# Computational notebook: a nanobody against an Xre/MbcA/ParS-like protein

The target is the antitoxin Xre/MbcA/ParS-like toxin-binding domain-containing protein from *Dyella*, possibly shown here as one domain of the full protein.

Target sequence: MSQGIFRRIFQLAEQLEPNRTAVWDWLLHTHIDGFDGHTALEMVFADQGEQVVDMLEAALHDEDDKVLLGPSLSAPRRH

Starting nanobody, the first reference: EVQLVESGGGVVQPGGSLRLSCVASRITSPLEFIAWYRQTPGNQRDWLATIVLSGSTSYADSVKGRFTVSRDNAKNTVYLQMNSLRPEDTALYYCRDEILEYWGQGTLVTVSS

A model of the two together, with the target as the first chain:
């Protein structure tokens, strides 16, 4: 049984950024270099939403991967 | 159980305008993430536009500049204003809650002279 892709994206993104407004702004408007400048929303509607999930999971696992998400969702690095 | 009901479809001439409504009922919180889609027979549903709780929006390239999505939270309603309609806009139009994955029943738009 598949889960909704946006629900999963949101659940992962909230672990990086608890401010829901910032998560929505990132999803709709942040252009991501790894997606050829597409937004995460555009990737999902092009049936490539699993790439968004993979990027978020990488960012949760490794601080160095957070820069791939763009500045609006990237958590501050180590102090 | 969320229910979504679309309305406002009809027959309109090319160049005309229509405003669709998506009314939600049986909700426990404001709608967070609503999208409009359309479908022609034998094809997949195509995404058109999205509006989130904050009012932020995004549009498919095929409808930018012609369609506008908006919301009225007091009425639990999301709208799709469609301007400069073309025969290729003829389709069944649906709204969807993208978090809960619920579809409306659809409203038919026919653009024909």
């Amino acid at each position: 049984m598949s889960q909704g892709i946006f629900r999963r994206i949101f659940q992962l993104a909230e672990q990086l950024e608890p401010n829901r407004t910032a998560v929505w702004d990132w999803l709709l408007h942040t252009h991501i270099d790894g997606f050829d400048g597409h937004t995460a929303l555009e990737m999902v509607f092009a049936d490539q939403g699993e790439q968004v999930v993979d990027m978020l999971e990488a960012a949760l696992h490794d601080e160095d991967d957070k820069v791939l998400l763009g500045p609006s969702l990237s958590a501050p690095r180590r102090h | 159980e969320v229910q979504l009901v679309e309305s406002g479809g009809g027959v309109v001439q090319p160049g005309g305008s229509l405003r669709l409504s998506c009314v939600a009922s049986r909700i426990t919180s404001p709608l967070e993430f609503i999208a409009w889609y359309r479908q022609t027979p034998g094809n997949q549903r195509d995404w058109l536009a999205t509006i989130v709780l904050s009012g932020s929006t995004s549009y498919a390239d095929s409808v930018k500049g012609r369609f506008t999505v908006s919301r009225d939270n007091a009425k639990n309603t999301v709208y799709l204003q469609m301007n400069s309609l073309r025969p290729e806009d003829t389709a069944l139009y649906y709204c969807r809650d993208e978090i809960l994955e619920y579809w409306g029943q659809g409203t038919l738009v026919t653009v024909s002279s």

Residues are numbered sequentially along each chain, not by an antibody scheme. All structures and effects described here come from computational models, and none has been checked by experiment.

## Round 1: E101R

This round makes one replacement in CDR3 of the starting nanobody, E101R. It is expected to reduce affinity, and the starting design remains the reference.

In the reference, the side chain of binder Glu101 hydrogen-bonds to the backbone of target Gly4. With arginine, the model no longer places this residue confidently, so no replacement contact can be claimed. Arginine is longer and carries the opposite charge, which may be why it does not simply take over glutamate's role in this version of the loop.

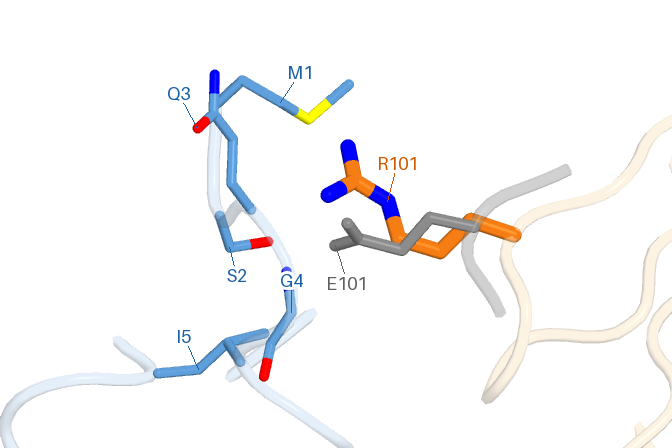
Close-up of E101R, with the old side chain in gray, the new one in orange and target residues Met1, Ser2, Gln3, Gly4 and Ile5 in blue. Each close-up shows one of several predicted models, with close polar atoms joined by dashes; only those that persist from model to model count as bonds in the text.

## Round 2: I99W

The replacement is I99W, also in CDR3. Predicted binding is improved, so Trp99 is carried forward in the new reference.

Ile99 contributes a backbone hydrogen bond to target Arg7, but its side chain has no listed contact. Trp99 keeps that backbone bond and adds side-chain packing against Phe6, Arg7 and Phe10. Binder Phe33 loses its contact with target Leu27 in the process. A large aromatic side chain probably suits this patch because it can cover both phenylalanines and the arginine beside them.

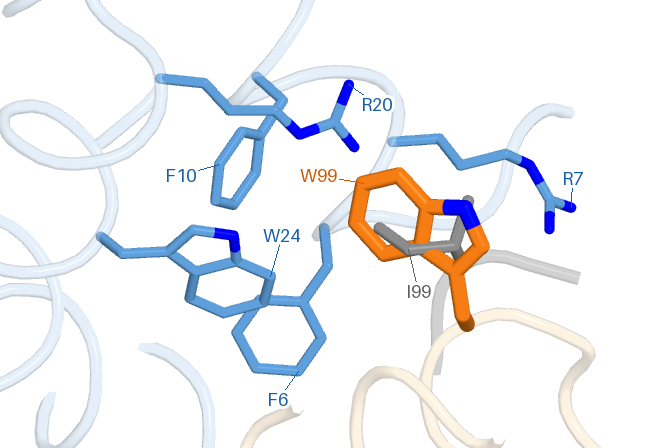
Close-up of I99W beside target residues Phe6, Arg7, Phe10, Arg20 and Trp24.

## Round 3: S54T

Here the replacement is S54T, in CDR2. Predicted binding is essentially unchanged, and Ser54 stays in the reference.

Neither serine nor threonine makes a steady contact with the target at this position. Elsewhere, binder Thr50 gains packing against target Leu41, but this brings no predicted benefit. The added methyl group seems to have little to act on in this pose.

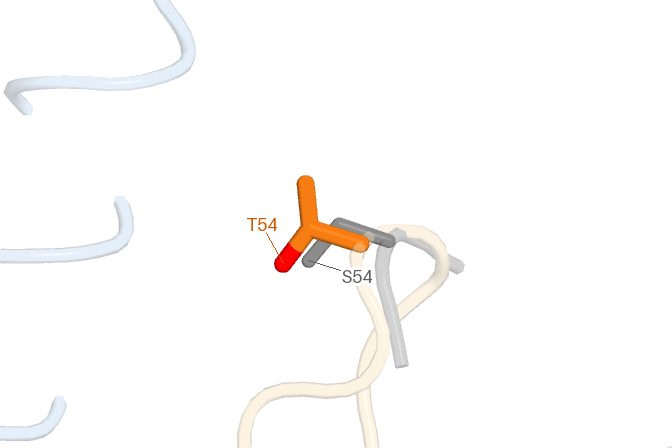
Close-up of S54T, where no target residue is close enough to be drawn.

## Round 4: E32Y, S56V, T57A and W99N

Four replacements are made together: E32Y in CDR1, S56V and T57A in CDR2, and W99N in CDR3. The combination is expected to reduce affinity by a large margin, and none of it is kept.

In the reference, binder Glu32 forms a salt bridge with target Arg20, while Trp99 packs on Phe6, Arg7 and Phe10. Ser56 and Thr57 lie only lightly against Leu28 and His29. The model cannot settle the changed residues into a reliable pose. Losing both a charge pair and a large aromatic surface may explain much of the drop, but this round cannot divide the blame.

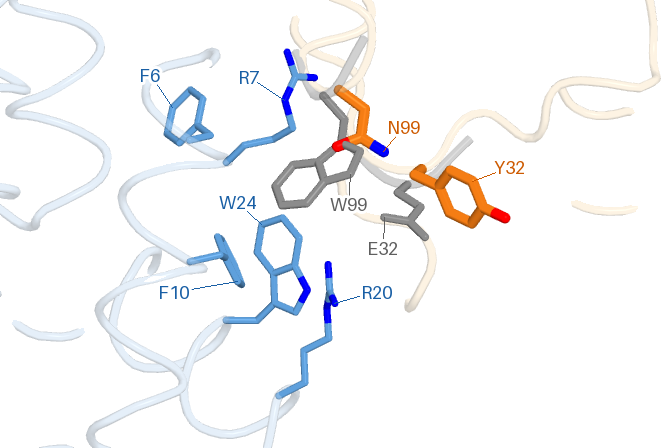
Close-up of W99N and E32Y, laid onto the earlier design's pose, with target residues Phe6, Arg7, Phe10, Arg20 and Trp24.

## Round 5: F33N, V52N, T57I and E101N

This round combines F33N in CDR1, V52N and T57I in CDR2, and E101N in CDR3. Predicted binding is greatly reduced, and the reference stands.

Binder Phe33 had packed on target Phe6, Trp24 and Leu41, and Val52 on Trp24 and Leu28. Thr57 and Glu101 had only light contacts, the latter near Gly4, Ile5 and Arg7. None of the four new side chains is placed with confidence. Two of them put polar asparagine where greasy side chains had met a greasy surface, a likely contributor, though the separate effects remain unknown.

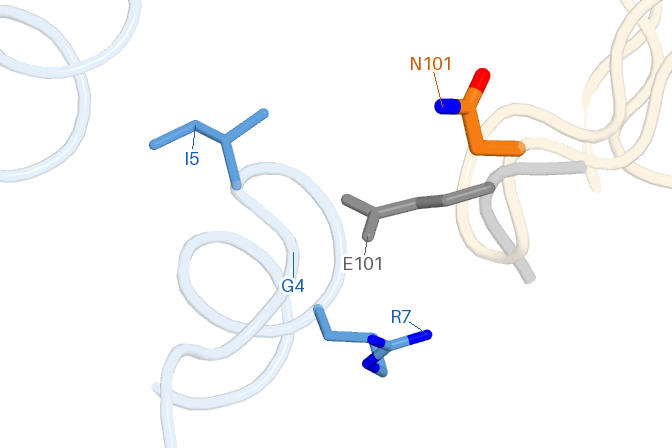
Close-up of E101N, laid onto the earlier design's pose, with target residues Gly4, Ile5 and Arg7.

## Round 6: F33L

One CDR1 residue changes: F33L. The model sees no meaningful change in predicted binding, so Phe33 is retained.

Leu33 still packs on target Phe6 and Trp24 but gives up Leu41. Around it, binder Ala35 and Thr50 gain contacts with Phe45, and Trp99 reaches Trp24. Leucine is smaller than phenylalanine but still hydrophobic, so these gains may offset the lost surface.

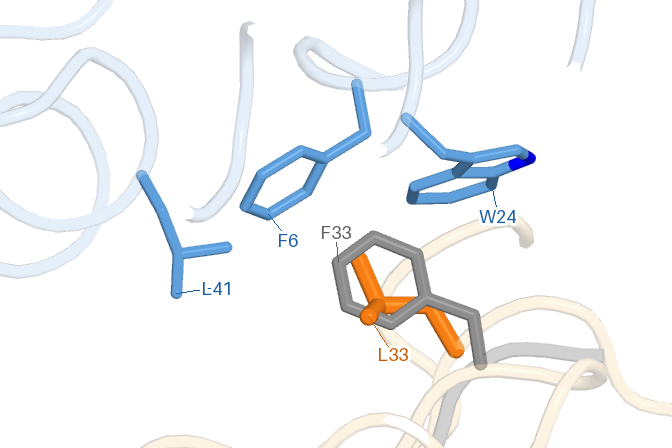
Close-up of F33L with target residues Phe6, Trp24 and Leu41.

## Round 7: S56Y

The replacement is S56Y, in CDR2. It is expected to reduce affinity, and Ser56 remains.

Ser56 only grazes target Leu28 and His29. Tyr56 packs on both and also on Asp25, so the contacts alone would suggest a gain. They do not explain the result. One possibility is that the much bulkier side chain carries a cost that the contacts do not show.

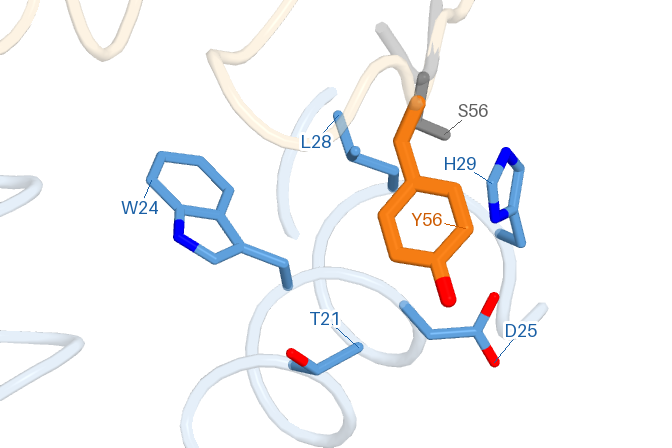
Close-up of S56Y with target residues Thr21, Trp24, Asp25, Leu28 and His29.

## Round 8: E101D

CDR3 receives E101D, which keeps the negative charge on a shorter side chain. Predicted binding is reduced, and Glu101 stays.

In the reference, Glu101 lies lightly against target Gly4, Ile5 and Arg7. Asp101 forms a salt bridge with Arg7, yet this apparent gain does not translate into a better prediction. The shorter reach may matter, but the contacts do not settle it.

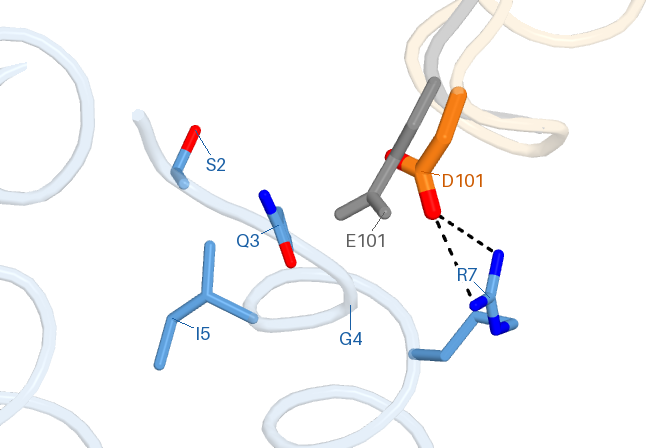
Close-up of E101D with target residues Ser2, Gln3, Gly4, Ile5 and Arg7.

## Round 9: T57M, W99M, L100Q and E101Q

Four replacements arrive together: T57M in CDR2, then W99M, L100Q and E101Q in CDR3. The set is expected to reduce affinity, and the reference is unchanged.

Met99 preserves the backbone hydrogen bond to target Arg7 and packs on Arg7 and Phe10, but loses Phe6. Gln101 gains packing on Gly4 and a side-chain hydrogen bond to its backbone, and binder Phe33 regains Leu27. Residues 57 and 100 keep only light contacts. The smaller, non-aromatic side chain at 99 is a plausible weakness, although the round does not isolate it.

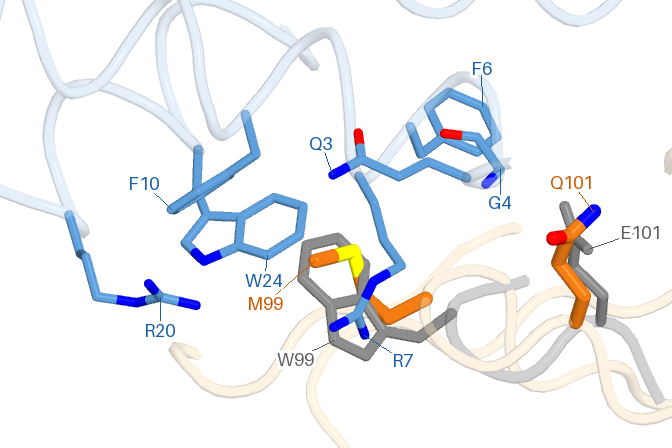
Close-up of W99M and E101Q with target residues Gln3, Gly4, Phe6, Arg7, Phe10, Arg20 and Trp24.

## Round 10: E32Y

E32Y, seen earlier within a group, is now made alone in CDR1. Predicted binding is reduced, and Glu32 is kept.

The salt bridge between binder Glu32 and target Arg20 disappears, and Tyr32 finds no steady contact in its place. The simplest inference is that a neutral side chain cannot replace the lost charge pairing. The decline is smaller than that of the round 4 combination, so this change alone does not account for that result.

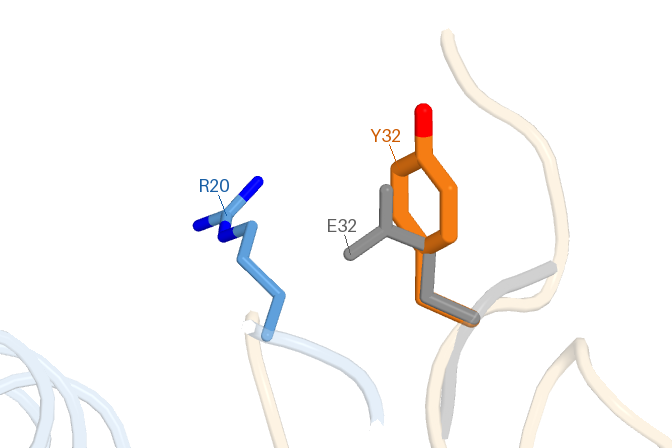
Close-up of E32Y with target residue Arg20.

## Round 11: S56R

CDR2 position 56 is changed again, this time by S56R. The replacement is expected to reduce affinity, leaving Ser56 in the reference.

Arg56 forms a salt bridge with target Asp25 and packs on Leu28, whereas Ser56 makes only light contact with Leu28 and His29. As with tyrosine here, more visible contact comes with a poorer prediction. A cost of placing a large side chain at this site would fit both results, but the contacts do not demonstrate one.

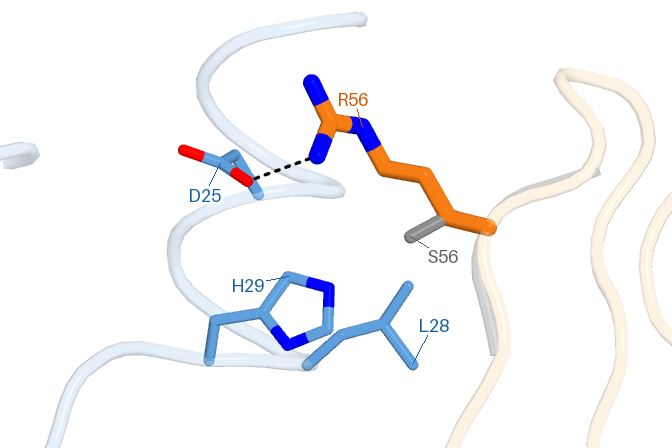
Close-up of S56R with target residues Asp25, Leu28 and His29.

## Round 12: E98Y

The replacement is E98Y, near the start of CDR3. Predicted binding falls sharply, and Glu98 stays.

Binder Glu98 packs on target Phe6 and Phe45. Tyr98 might seem a natural partner for two aromatic residues, but the model gives it no dependable position. Its greater bulk may not be accommodated here; the contacts offer no firmer explanation.

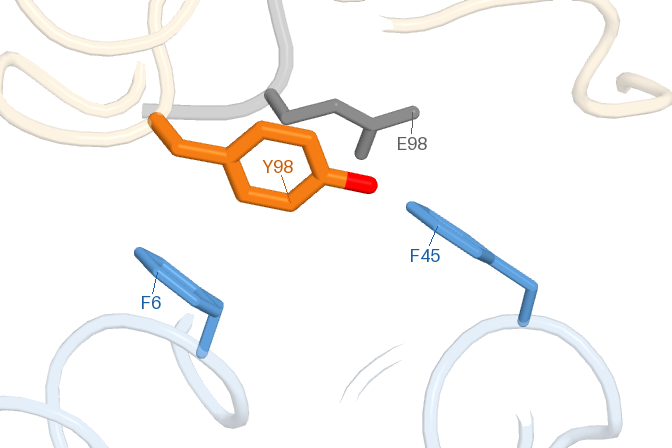
Close-up of E98Y with target residues Phe6 and Phe45.

## Round 13: F33M

At CDR1 position 33, the replacement is F33M. Predicted binding is improved, and Met33 joins Trp99 in the new reference.

Like leucine before it, Met33 packs on target Phe6 and Trp24 without the contact to Leu41, and Trp99 again reaches Trp24. Here, however, binder Glu101 also packs on Gly4 and hydrogen-bonds through its side chain to the backbone of Ile5. Methionine keeps the site hydrophobic, and these extra Glu101 contacts may help separate it from leucine.

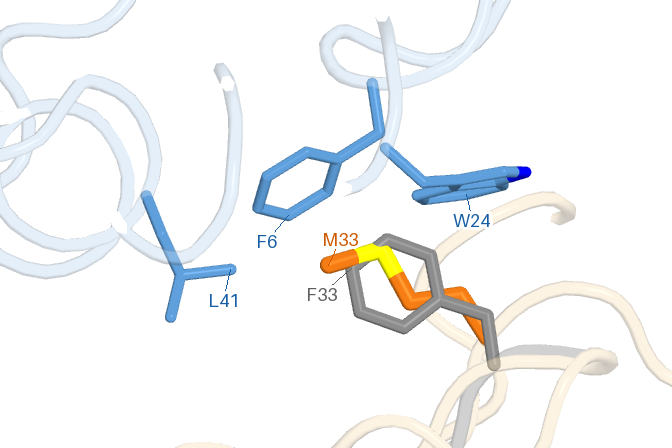
Close-up of F33M with target residues Phe6, Trp24 and Leu41.

## Round 14: E32D, V52G, E98I and L100D

This set comprises E32D in CDR1, V52G in CDR2, and E98I and L100D in CDR3. It is expected to reduce affinity severely, and all four replacements are dropped.

In the current reference, Glu32 lies lightly against target Trp24, Val52 packs on Trp24 and Leu28, Glu98 packs on Phe6 and Phe45, and Leu100 lies near Arg7. No confident placement survives for the new residues. V52G removes a hydrophobic side chain from the interface, which probably does not help, but the individual contributions cannot be separated.

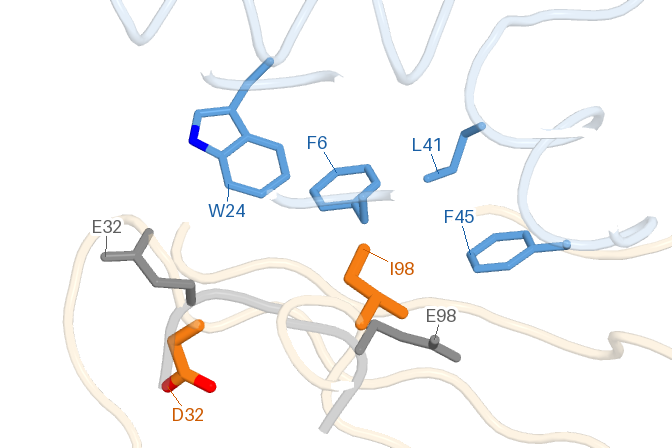
Close-up of E98I and E32D with target residues Phe6, Trp24, Leu41 and Phe45.

## Round 15: S54T, S58A, L100Y and E101R

The group contains S54T and S58A in CDR2, with L100Y and E101R in CDR3. Predicted binding is improved, and all four are carried forward.

Thr54 now packs on target Thr21 and Trp24, Ala58 on Leu28, and Tyr100 on Arg7. Arg101 packs on Gly4 and uses its side chain to hydrogen-bond to the backbone of Ser2, replacing Glu101's bond to Ile5. Binder Glu32 also packs on Trp24. The broader contact is a reasonable explanation for the predicted gain, but it belongs to the group. S54T had no clear effect alone, and E101R was unfavorable in the starting design, so context appears to matter.

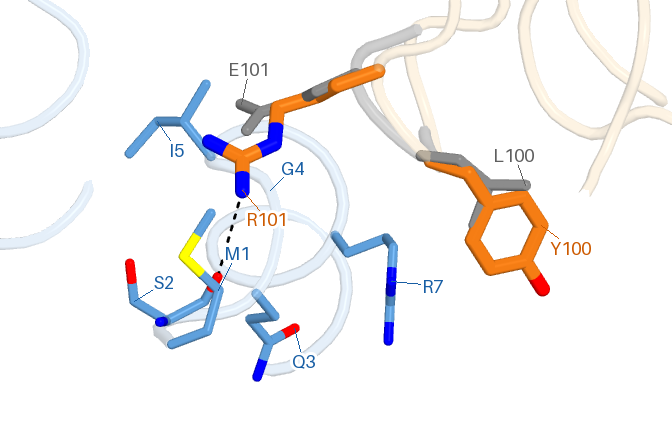
Close-up of E101R and L100Y with target residues Met1, Ser2, Gln3, Gly4, Ile5 and Arg7.

## Round 16: Y100F

Y100F removes only the hydroxyl group from the CDR3 tyrosine. Predicted binding is unchanged for practical purposes, and Tyr100 remains.

Both side chains pack on target Arg7. This suggests that the aromatic ring matters more here than the hydroxyl, which has no listed hydrogen bond to the target.

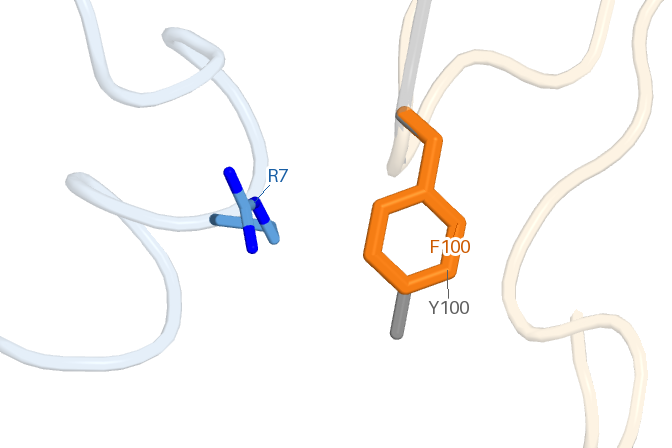
Close-up of Y100F with target residue Arg7.

## Round 17: T54M

The replacement is T54M, in CDR2. It is expected to reduce affinity, so Thr54 stays.

Met54 packs on the same target residues as threonine, Thr21 and Trp24, but binder Glu32 loses its packing on Trp24. The longer side chain may disturb that neighboring contact, although the loss may not be the whole explanation.

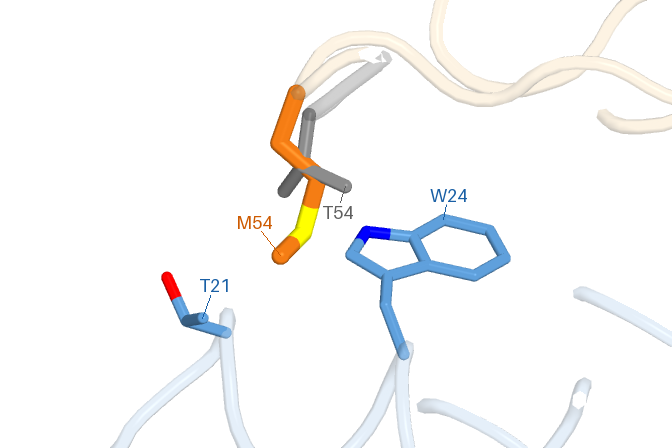
Close-up of T54M with target residues Thr21 and Trp24.

## The final design

The overall best is the reference from round 15, carrying I99W, F33M, S54T, S58A, L100Y and E101R. Its predicted binding is far better than that of the starting nanobody, and its modelled interface is confident.

Final nanobody sequence: EVQLVESGGGVVQPGGSLRLSCVASRITSPLEMIAWYRQTPGNQRDWLATIVLTGSTAYADSVKGRFTVSRDNAKNTVYLQMNSLRPEDTALYYCRDEWYRYWGQGTLVTVSS

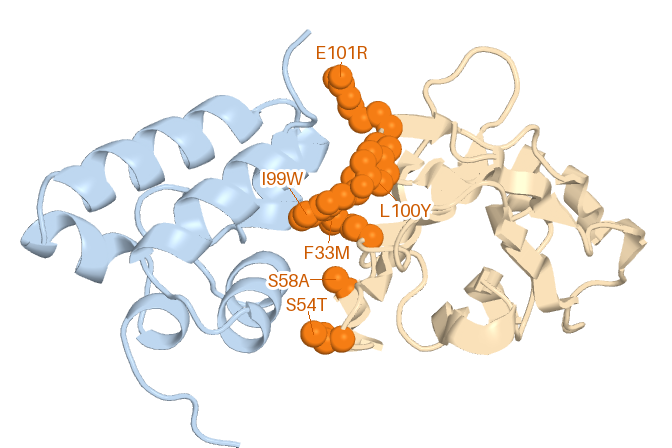
The whole final complex, with the target in pale blue, the binder in pale orange and the side chains that differ from the start as orange spheres.

## What this target wants from a binder

The predictions favor a hydrophobic center flanked by a few well-placed polar contacts. At binder position 99, tryptophan is favored over isoleucine and covers target Phe6, Arg7, Phe10 and Trp24; asparagine and methionine were tried there only within losing groups. At position 33, methionine is favored over phenylalanine, and leucine performs about as well as phenylalanine. Val52 supplies packing on Trp24 and Leu28; its asparagine and glycine replacements appeared only in losing groups, so its own importance is likely but not isolated.

Glutamate is favored at position 32, where it pairs with target Arg20, and tyrosine is a poor substitute. The predictions also favor leaving Glu98 alone: tyrosine there is strongly disfavored, while isoleucine was tried only within a losing set.

In CDR2, a small serine at position 56 is preferred to tyrosine or arginine, even though both larger residues appear to gain contacts. Threonine at 54 suits the final setting better than methionine. Ala58 accompanies the final predicted gain, but its share is unknown.

At position 100, an aromatic ring against Arg7 appears to be enough, with or without the hydroxyl. Position 101 depends on its surroundings: arginine is unfavorable in the starting loop but part of the improved combination later, so it is best judged together with its neighbors.

The main things to avoid, as the predictions have it, are losing the charge at 32, crowding 56 or 98, and assuming that more contacts must mean stronger predicted binding.